The target is a DUF4287 domain-containing protein.

Target sequence: MGLSPKEMETAIINNLPAKTGKSINEWFNVLLKENLASNKEMKACLKEKHQVGHFQAQTIVKMYLEQ

Starting nanobody binder, numbered sequentially along the chain: QVQLVESGGGLVQAGGSLRLSCAASGRTSNVLPIGWFRQAPGKEREIVGAINPVRGRTYYADSVRGRVTISRDYAQNTVYLQMNSLKPEDTAVYYCAAMQYSSRSGLRDESYYAYWGQGTQVTVSS

The two are predicted to dock like this:
């Protein structure tokens, strides 16, 4: 295992178009339109409504809230 | 793919105010952090301030000490730099710039900005 946590995060971000059909910036626009209040609600929306995988949803929401 | 156009520069008397605009276009440009930079004659380009438009986080350089405000117009996809109490040392070419994607680090670091406007001149007379 050679990837640091930061390197894994970067890899997840770069692979979002292939894995989910949208770049991280496109997912930020989805979250903006949903106007959800919490980390849990945002992750659930991505996973349940948009079929985004667990690690992808976690990374998207983390980056969104760190803005 | 992302384009930035500054406007609003001009000649203003010391003590006056001026609002610069940065109109952004291009796919997902509405969620990119936007920074304002300036370069005075004979000096290195320096950050004035920045905004992350997703959650509104802002940064302001010490050199502008509460004299500037950065804000965003969602509908027009435009970021503004409101400058008050202008001084002759504020005379410079002002640039807006955007990052390629949002990141927690780098708001104040010029090397993180991928897209740049052509600049707009601000001249403050005594």
């Amino acid at each position: 295992m050679g990837l640091s946590p930061k390197e894994m995060e970067t890899a997840i971000i770069n692979n979002l178009p292939a894995k989910t059909g949208k770049s991280i910036n496109e997912w930020f626009n989805v979250l903006l339109k949903e106007n959800l209040a919490s980390n849990k609600e945002m992750k659930a929306c991505l996973k349940e409504k948009h079929q985004v995988g667990h690690f992808q949803a976690q990374t998207i929401v983390k980056m969104y809230l760190e803005q | 793919q992302v384009q930035l156009v500054e406007s609003g520069g001009g000649l203003v008397q010391a003590g006056g105010s001026l609002r610069l605009s940065c109109a952004a276009s291009g796919r997902t440009s509405n969620v990119l952090p936007i920074g304002w930079f300036r370069q005075a004659p004979g000096k290195e380009r320096e950050i004035v301030g920045a905004i992350n438009p997703v959650r509104g986080r802002t940064y302001y350089a010490d050199s502008v000490r509460g004299r500037v405000t950065i804000s965003r117009d969602y509908a027009q996809n435009t970021v503004y730099l409101q400058m008050n109490s202008l001084k002759p040392e504020d005379t410079a070419v002002y640039y807006c710039a955007a990052m390629q994607y949002s990141s927690r680090s780098g708001l104040r670091d010029e090397s993180y900005y991928a897209y740049w406007g052509q600049g707009t001149q601000v001249t403050v007379s005594s």

All structures and effects reported here come from computer predictions, and none was measured.

Round 1 made two replacements on the binder, V to I at position 54 in CDR2 and R to K at position 104 in CDR3: predicted binding went up from the starting design. The longer I54 kept valine's packing against target Y64 and Q67 and also reached F28. K104 preserved the salt bridge to target E66 without arginine's closeness to the positively charged K62. Either change could have helped, and this variant became the parent, the design to beat.

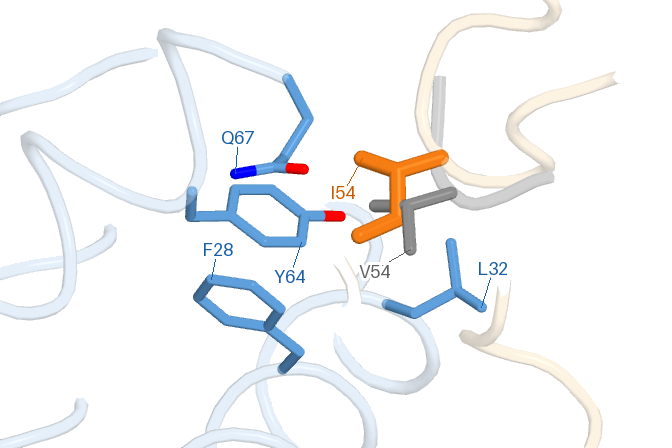
V to I at position 54 near target F28, Y64 and Q67, with the old side chain gray, the new one orange and target residues blue. Each close-up shows one of several predicted models, with close polar atoms joined by dashes; a bond that most other predictions lack is treated as absent in the text.

In terms of predicted binding, round 2's I to Q at position 54 was a large step backward from the parent. The model could no longer place the binder reliably. A polar amide was probably a poor substitute for a hydrocarbon against the target's aromatic F28 and Y64.

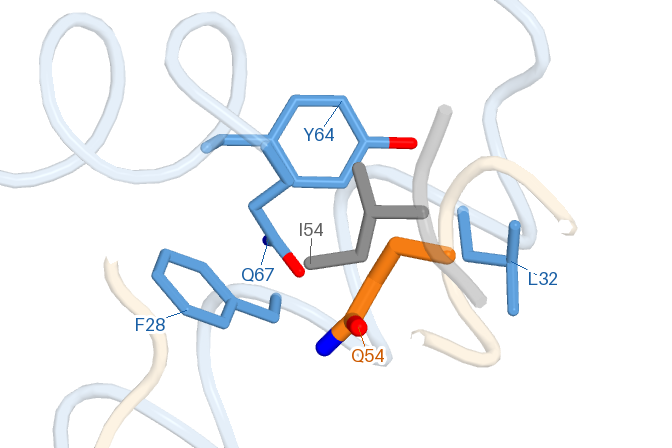
I to Q at position 54, near target F28, Y64 and Q67.

Round 3 swapped in Q to S at position 100 and Y to H at position 101, which was predicted to leave a weaker binder. The backbone hydrogen bond from Q100 to target N25 disappeared, as did Y101's packing against target I13 and I24. Both new CDR3 residues merely grazed N25, suggesting that they filled this site less well.

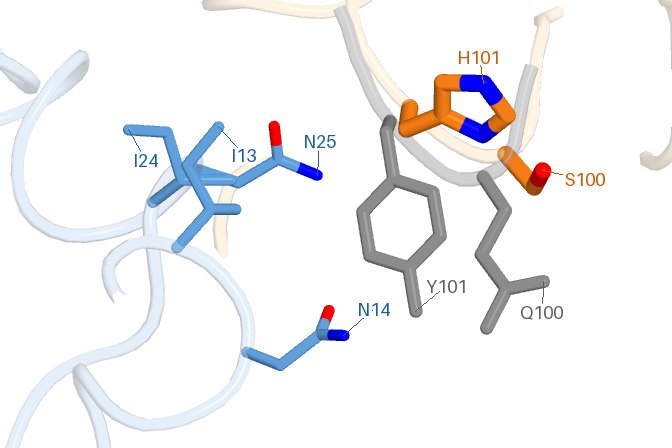
Q to S at position 100 and Y to H at position 101, near target I13, I24 and N25.

Round 4 brought R to Y at position 55 and S to R at position 102: predicted binding fell below the parent's. R55 had rested against target Q67, while S102 had hydrogen-bonded to it and touched F28. The variant's placement was too uncertain to show which replacement was responsible.

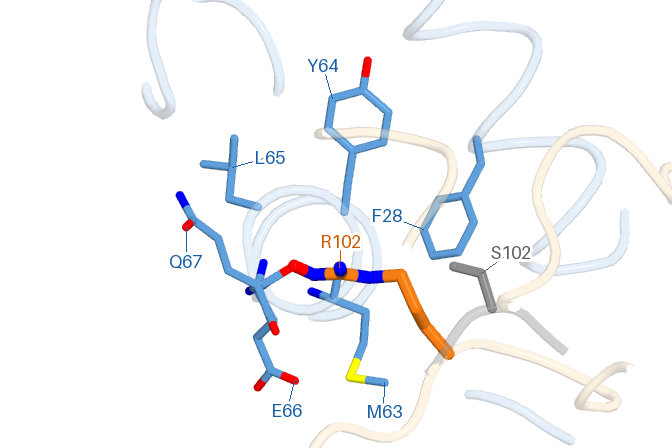
S to R at position 102, near target F28, E66 and Q67.

For predicted binding, round 5's pairing of L to Q at position 32 with N to T at position 52 was an improvement over the parent. The binder's position 32, in CDR1, only brushed target N25 before and after. T52 hydrogen-bonded to the backbone of target Q67, and the rest of CDR2 shifted: P53 packed against Q67, I54 formed a backbone-to-backbone hydrogen bond with it, and R55 bonded to Y64's backbone.

These gains may have outweighed the loss of R57's bond to target Q67 and of the packing of I54 and S102 against target F28. Neither replacement was tested alone, and both entered the new parent.

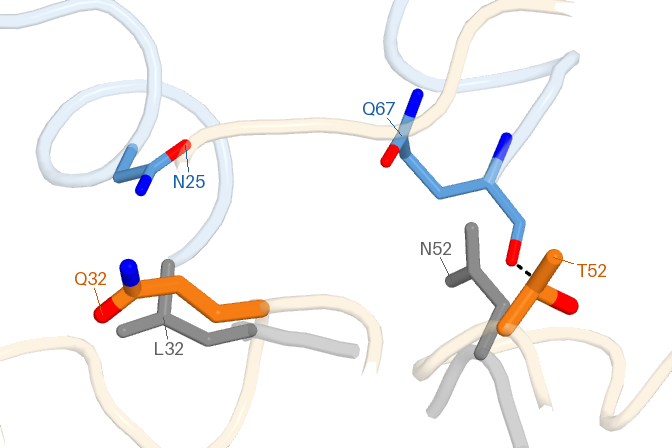
L to Q at position 32 and N to T at position 52, with target N25 and Q67.

Swapping in Y to F at position 101 and S to R at position 102 in round 6 left predicted binding about equal to the parent's. F101 retained tyrosine's packing against target I13, I24 and M63 and added F28, so the hydroxyl seemed dispensable. R102 kept the hydrogen bond from its backbone to target Q67. Its tolerance here cast suspicion on Y55 in round 4, although the parents differed. Neither replacement was kept.

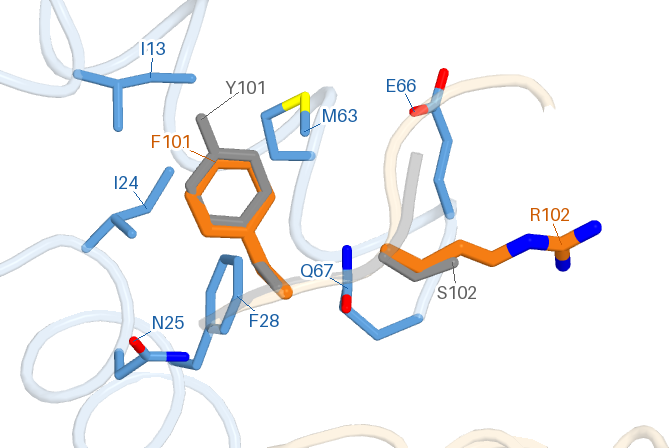
Y to F at position 101 and S to R at position 102, near target I13, I24, M63 and Q67.

Round 7 introduced N to S at position 30 and V to Y at position 31: predicted binding dropped sharply, and no dependable complex emerged. In the parent's CDR1, N30 hydrogen-bonded to target N29, and V31 sat against target N25, F28 and N29. Serine may have been too short, tyrosine too bulky, or both.

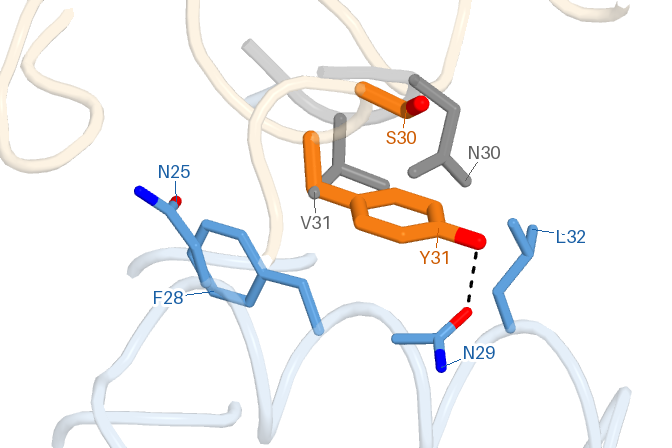
N to S at position 30 and V to Y at position 31, near target N25, F28 and N29.

In modelled binding, round 8's S to L at position 102 was a gain, and it gave the next parent. The contacts did not explain why: leucine made the same backbone hydrogen bond to target Q67 as serine, while binder R55 lost its bond to target Y64.

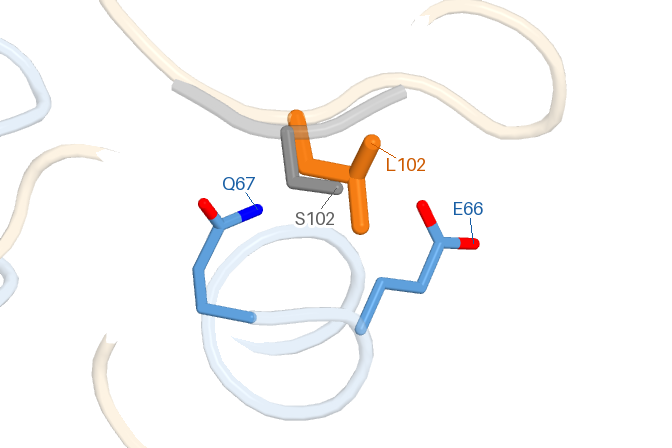
S to L at position 102, beside target E66 and Q67.

Round 9 swapped in K to R at position 104 and S to D at position 105, giving a binder predicted to be about as good as the parent. K104 had by then only faint contact with target K6 and E66, and arginine lay near the like charge of target K62. Position 105 made no consistent contact in either form. The parent was retained.

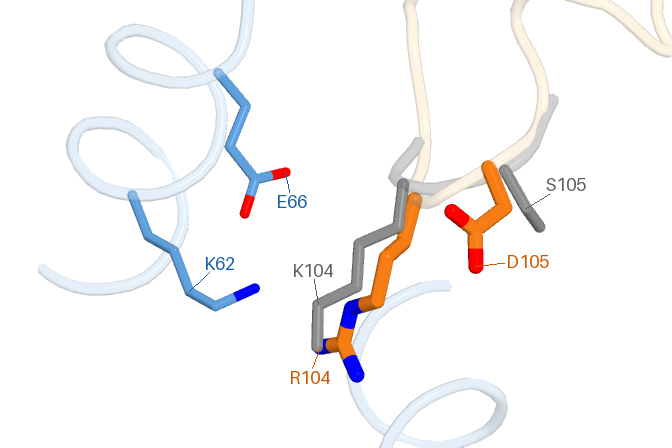
K to R at position 104 and S to D at position 105, with target K62 and E66.

Round 10 tested S to D at position 105 alone: predicted binding stayed flat, and the parent stood. Neither side chain engaged the target steadily, so the added negative charge apparently had little to attract or repel.

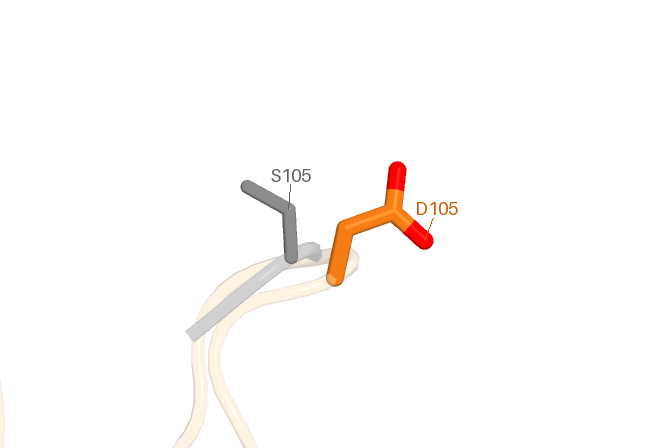
S to D at position 105, with no target residue close enough to draw.

In terms of predicted binding, round 11's P to L at position 53 was a major setback. Proline had packed against target Q67, whereas the leucine variant had no trustworthy placement. Proline's ring restricts the backbone and may have held CDR2 in shape around that residue.

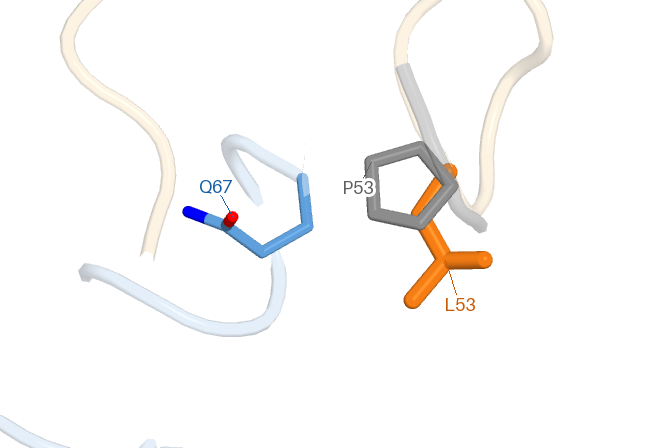
P to L at position 53 near target Q67, with the variant laid onto the earlier design's pose.

Swapping in K to W at position 104 in round 12 was predicted to leave a far weaker binder. Tryptophan hardly touched target E66, while binder Y101 lost its packing against target I24 and binder L102 its hydrogen bond to target Q67. The bulky ring probably disturbed CDR3 beyond its own position.

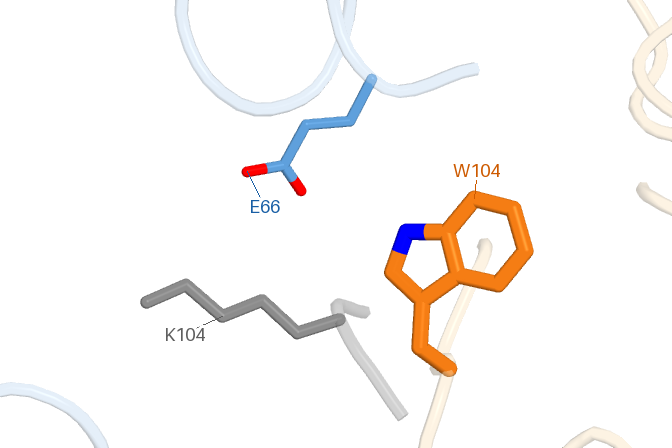
K to W at position 104, beside target E66.

Round 13 combined I to V at position 54 with K to R at position 104: predicted binding went down from the parent. Valine kept isoleucine's packing against target Y64 and Q67 and its backbone bond, while arginine again approached target K62. Since R104 had been tolerated in round 9, the smaller valine was the likelier cause, though its contacts showed no loss.

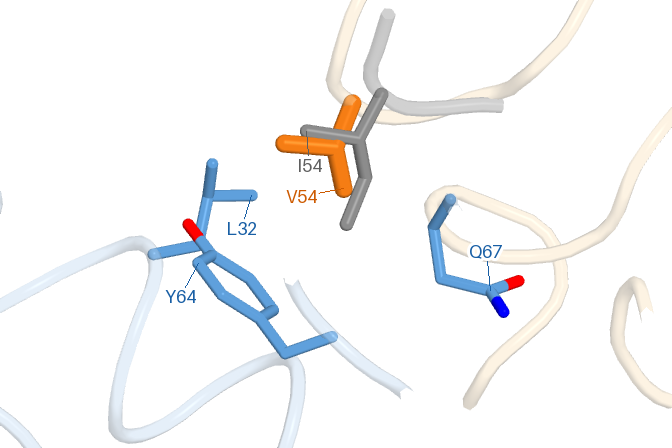
I to V at position 54, near target L32, Y64 and Q67.

For predicted binding, round 14's I to M at position 54 was a step backward. Methionine kept isoleucine's contacts and even reached target F28, so extra contact did not guarantee a gain. The stiffer, branched isoleucine may simply have fitted better.

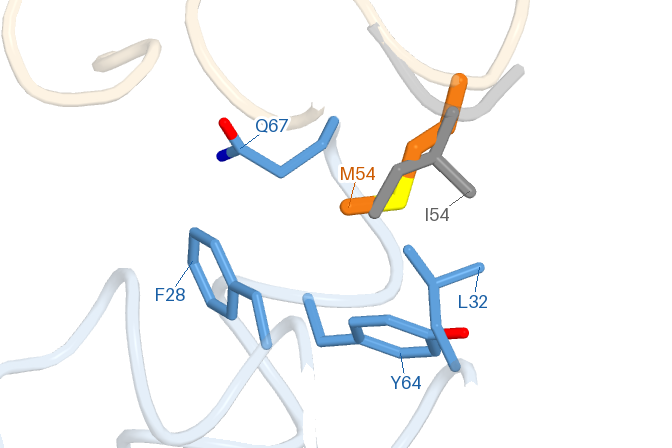
I to M at position 54, near target F28, Y64 and Q67.

Round 15 swapped in P to T at position 33 and R to T at position 55, leaving a much weaker predicted binder whose position was uncertain. P33 had only skimmed target Q67, but R55 had packed against target L65 and Q67 and shared a backbone bond with the latter. Losing arginine's reach or proline's rigidity could each have been costly.

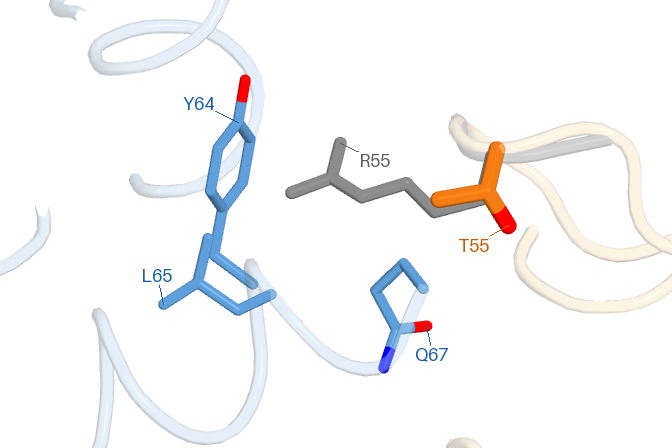
R to T at position 55 near target Y64, L65 and Q67, with the variant laid onto the earlier design's pose.

Round 16 made the single replacement P to Y at position 33: predicted binding fell steeply, again without a reliable placement. Given how little proline touched target Q67, its value may have lain in shaping the end of CDR1, or in leaving room that tyrosine did not.

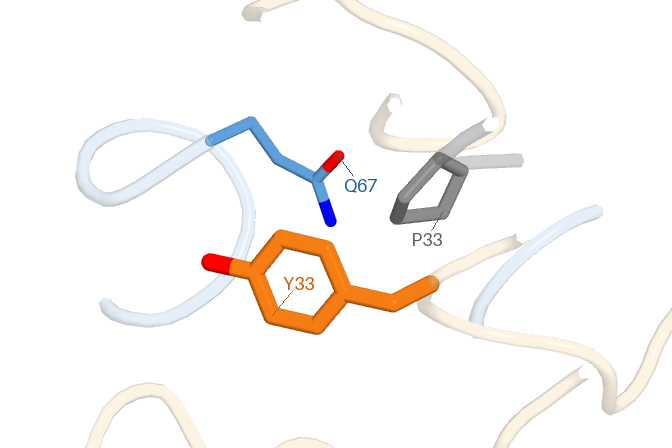
P to Y at position 33, near target Q67.

In terms of predicted binding, round 17's K to R at position 104 was neither a gain nor a loss, and it was not kept. Arginine turned lysine's faint contact with target E66 into a salt bridge but sat near target K62, so attraction and repulsion may have cancelled. This pointed to position 54 as the main cause of round 13's decline.

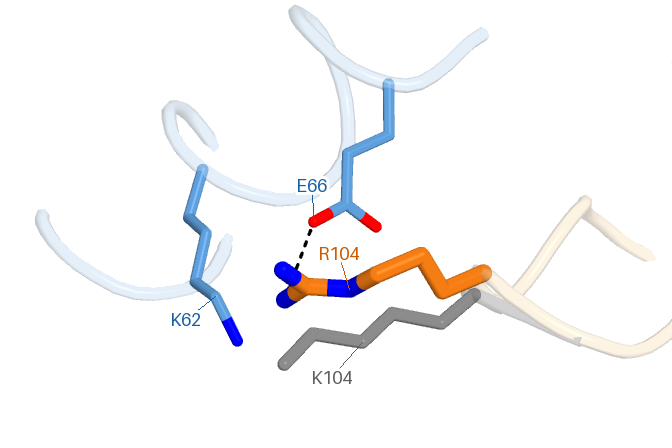
K to R at position 104, near target K62 and E66.

Swapping in I to V at position 54 and L to S at position 102 in round 18 was predicted to leave a far weaker binder. With no convincing complex, neither the parent's packing against target Y64 nor its backbone bonds to Q67 could be confirmed. The loss agreed with rounds 8 and 13, which had favored leucine and isoleucine at these positions.

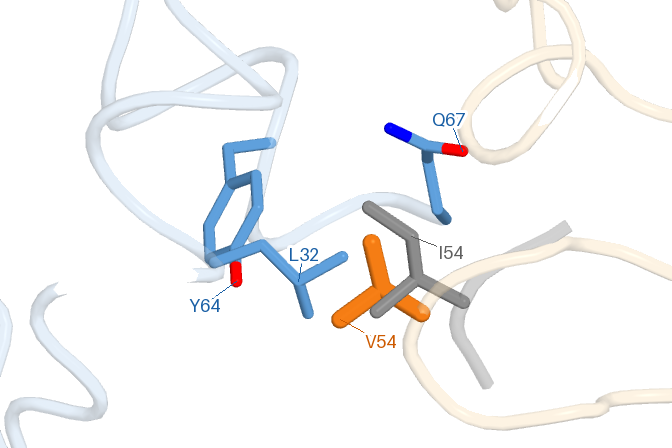
I to V at position 54, near target L32, Y64 and Q67.

The best design was the parent from round 8, carrying Q32, T52, I54, L102 and K104. It had a confidently modelled interface and was predicted to bind far better than the starting design.

Final sequence: QVQLVESGGGLVQAGGSLRLSCAASGRTSNVQPIGWFRQAPGKEREIVGAITPIRGRTYYADSVRGRVTISRDYAQNTVYLQMNSLKPEDTAVYYCAAMQYLSKSGLRDESYYAYWGQGTQVTVSS

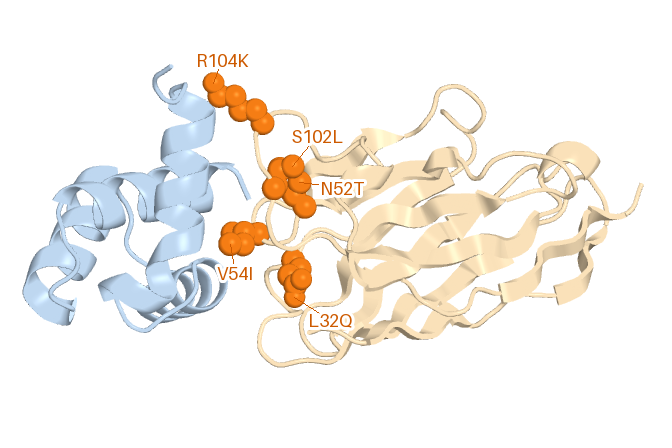
The final complex, with the target pale blue, the binder pale orange and side chains that differ from the start as orange spheres.

The predictions favored a binder that surrounded the target's terminal Q67 and covered the neighboring helices. In CDR2, that meant rigid P53, branched hydrophobic I54 against target Y64, and long R55 against target L65, with R57 bonding to the backbone of target E66. In CDR1, R27 paired with target E26, N30 bonded to target N29, and compact T28 and V31 packed around target N25. In CDR3, Q100 and S103 hydrogen-bonded to target N25 and K6, respectively. Position 101 suited tyrosine or phenylalanine against target I13, I24 and M63, position 102 favored leucine over serine, position 104 accepted either lysine or arginine, and position 105 either serine or aspartate.

The predictions argued against replacing the binder's prolines at 33 and 53, putting glutamine, methionine or probably valine at 54, and placing tryptophan at 104. Changes at 30 and 31, at 55, and the smaller residues at 100 and 101 also fared poorly, though these were only tested in pairs.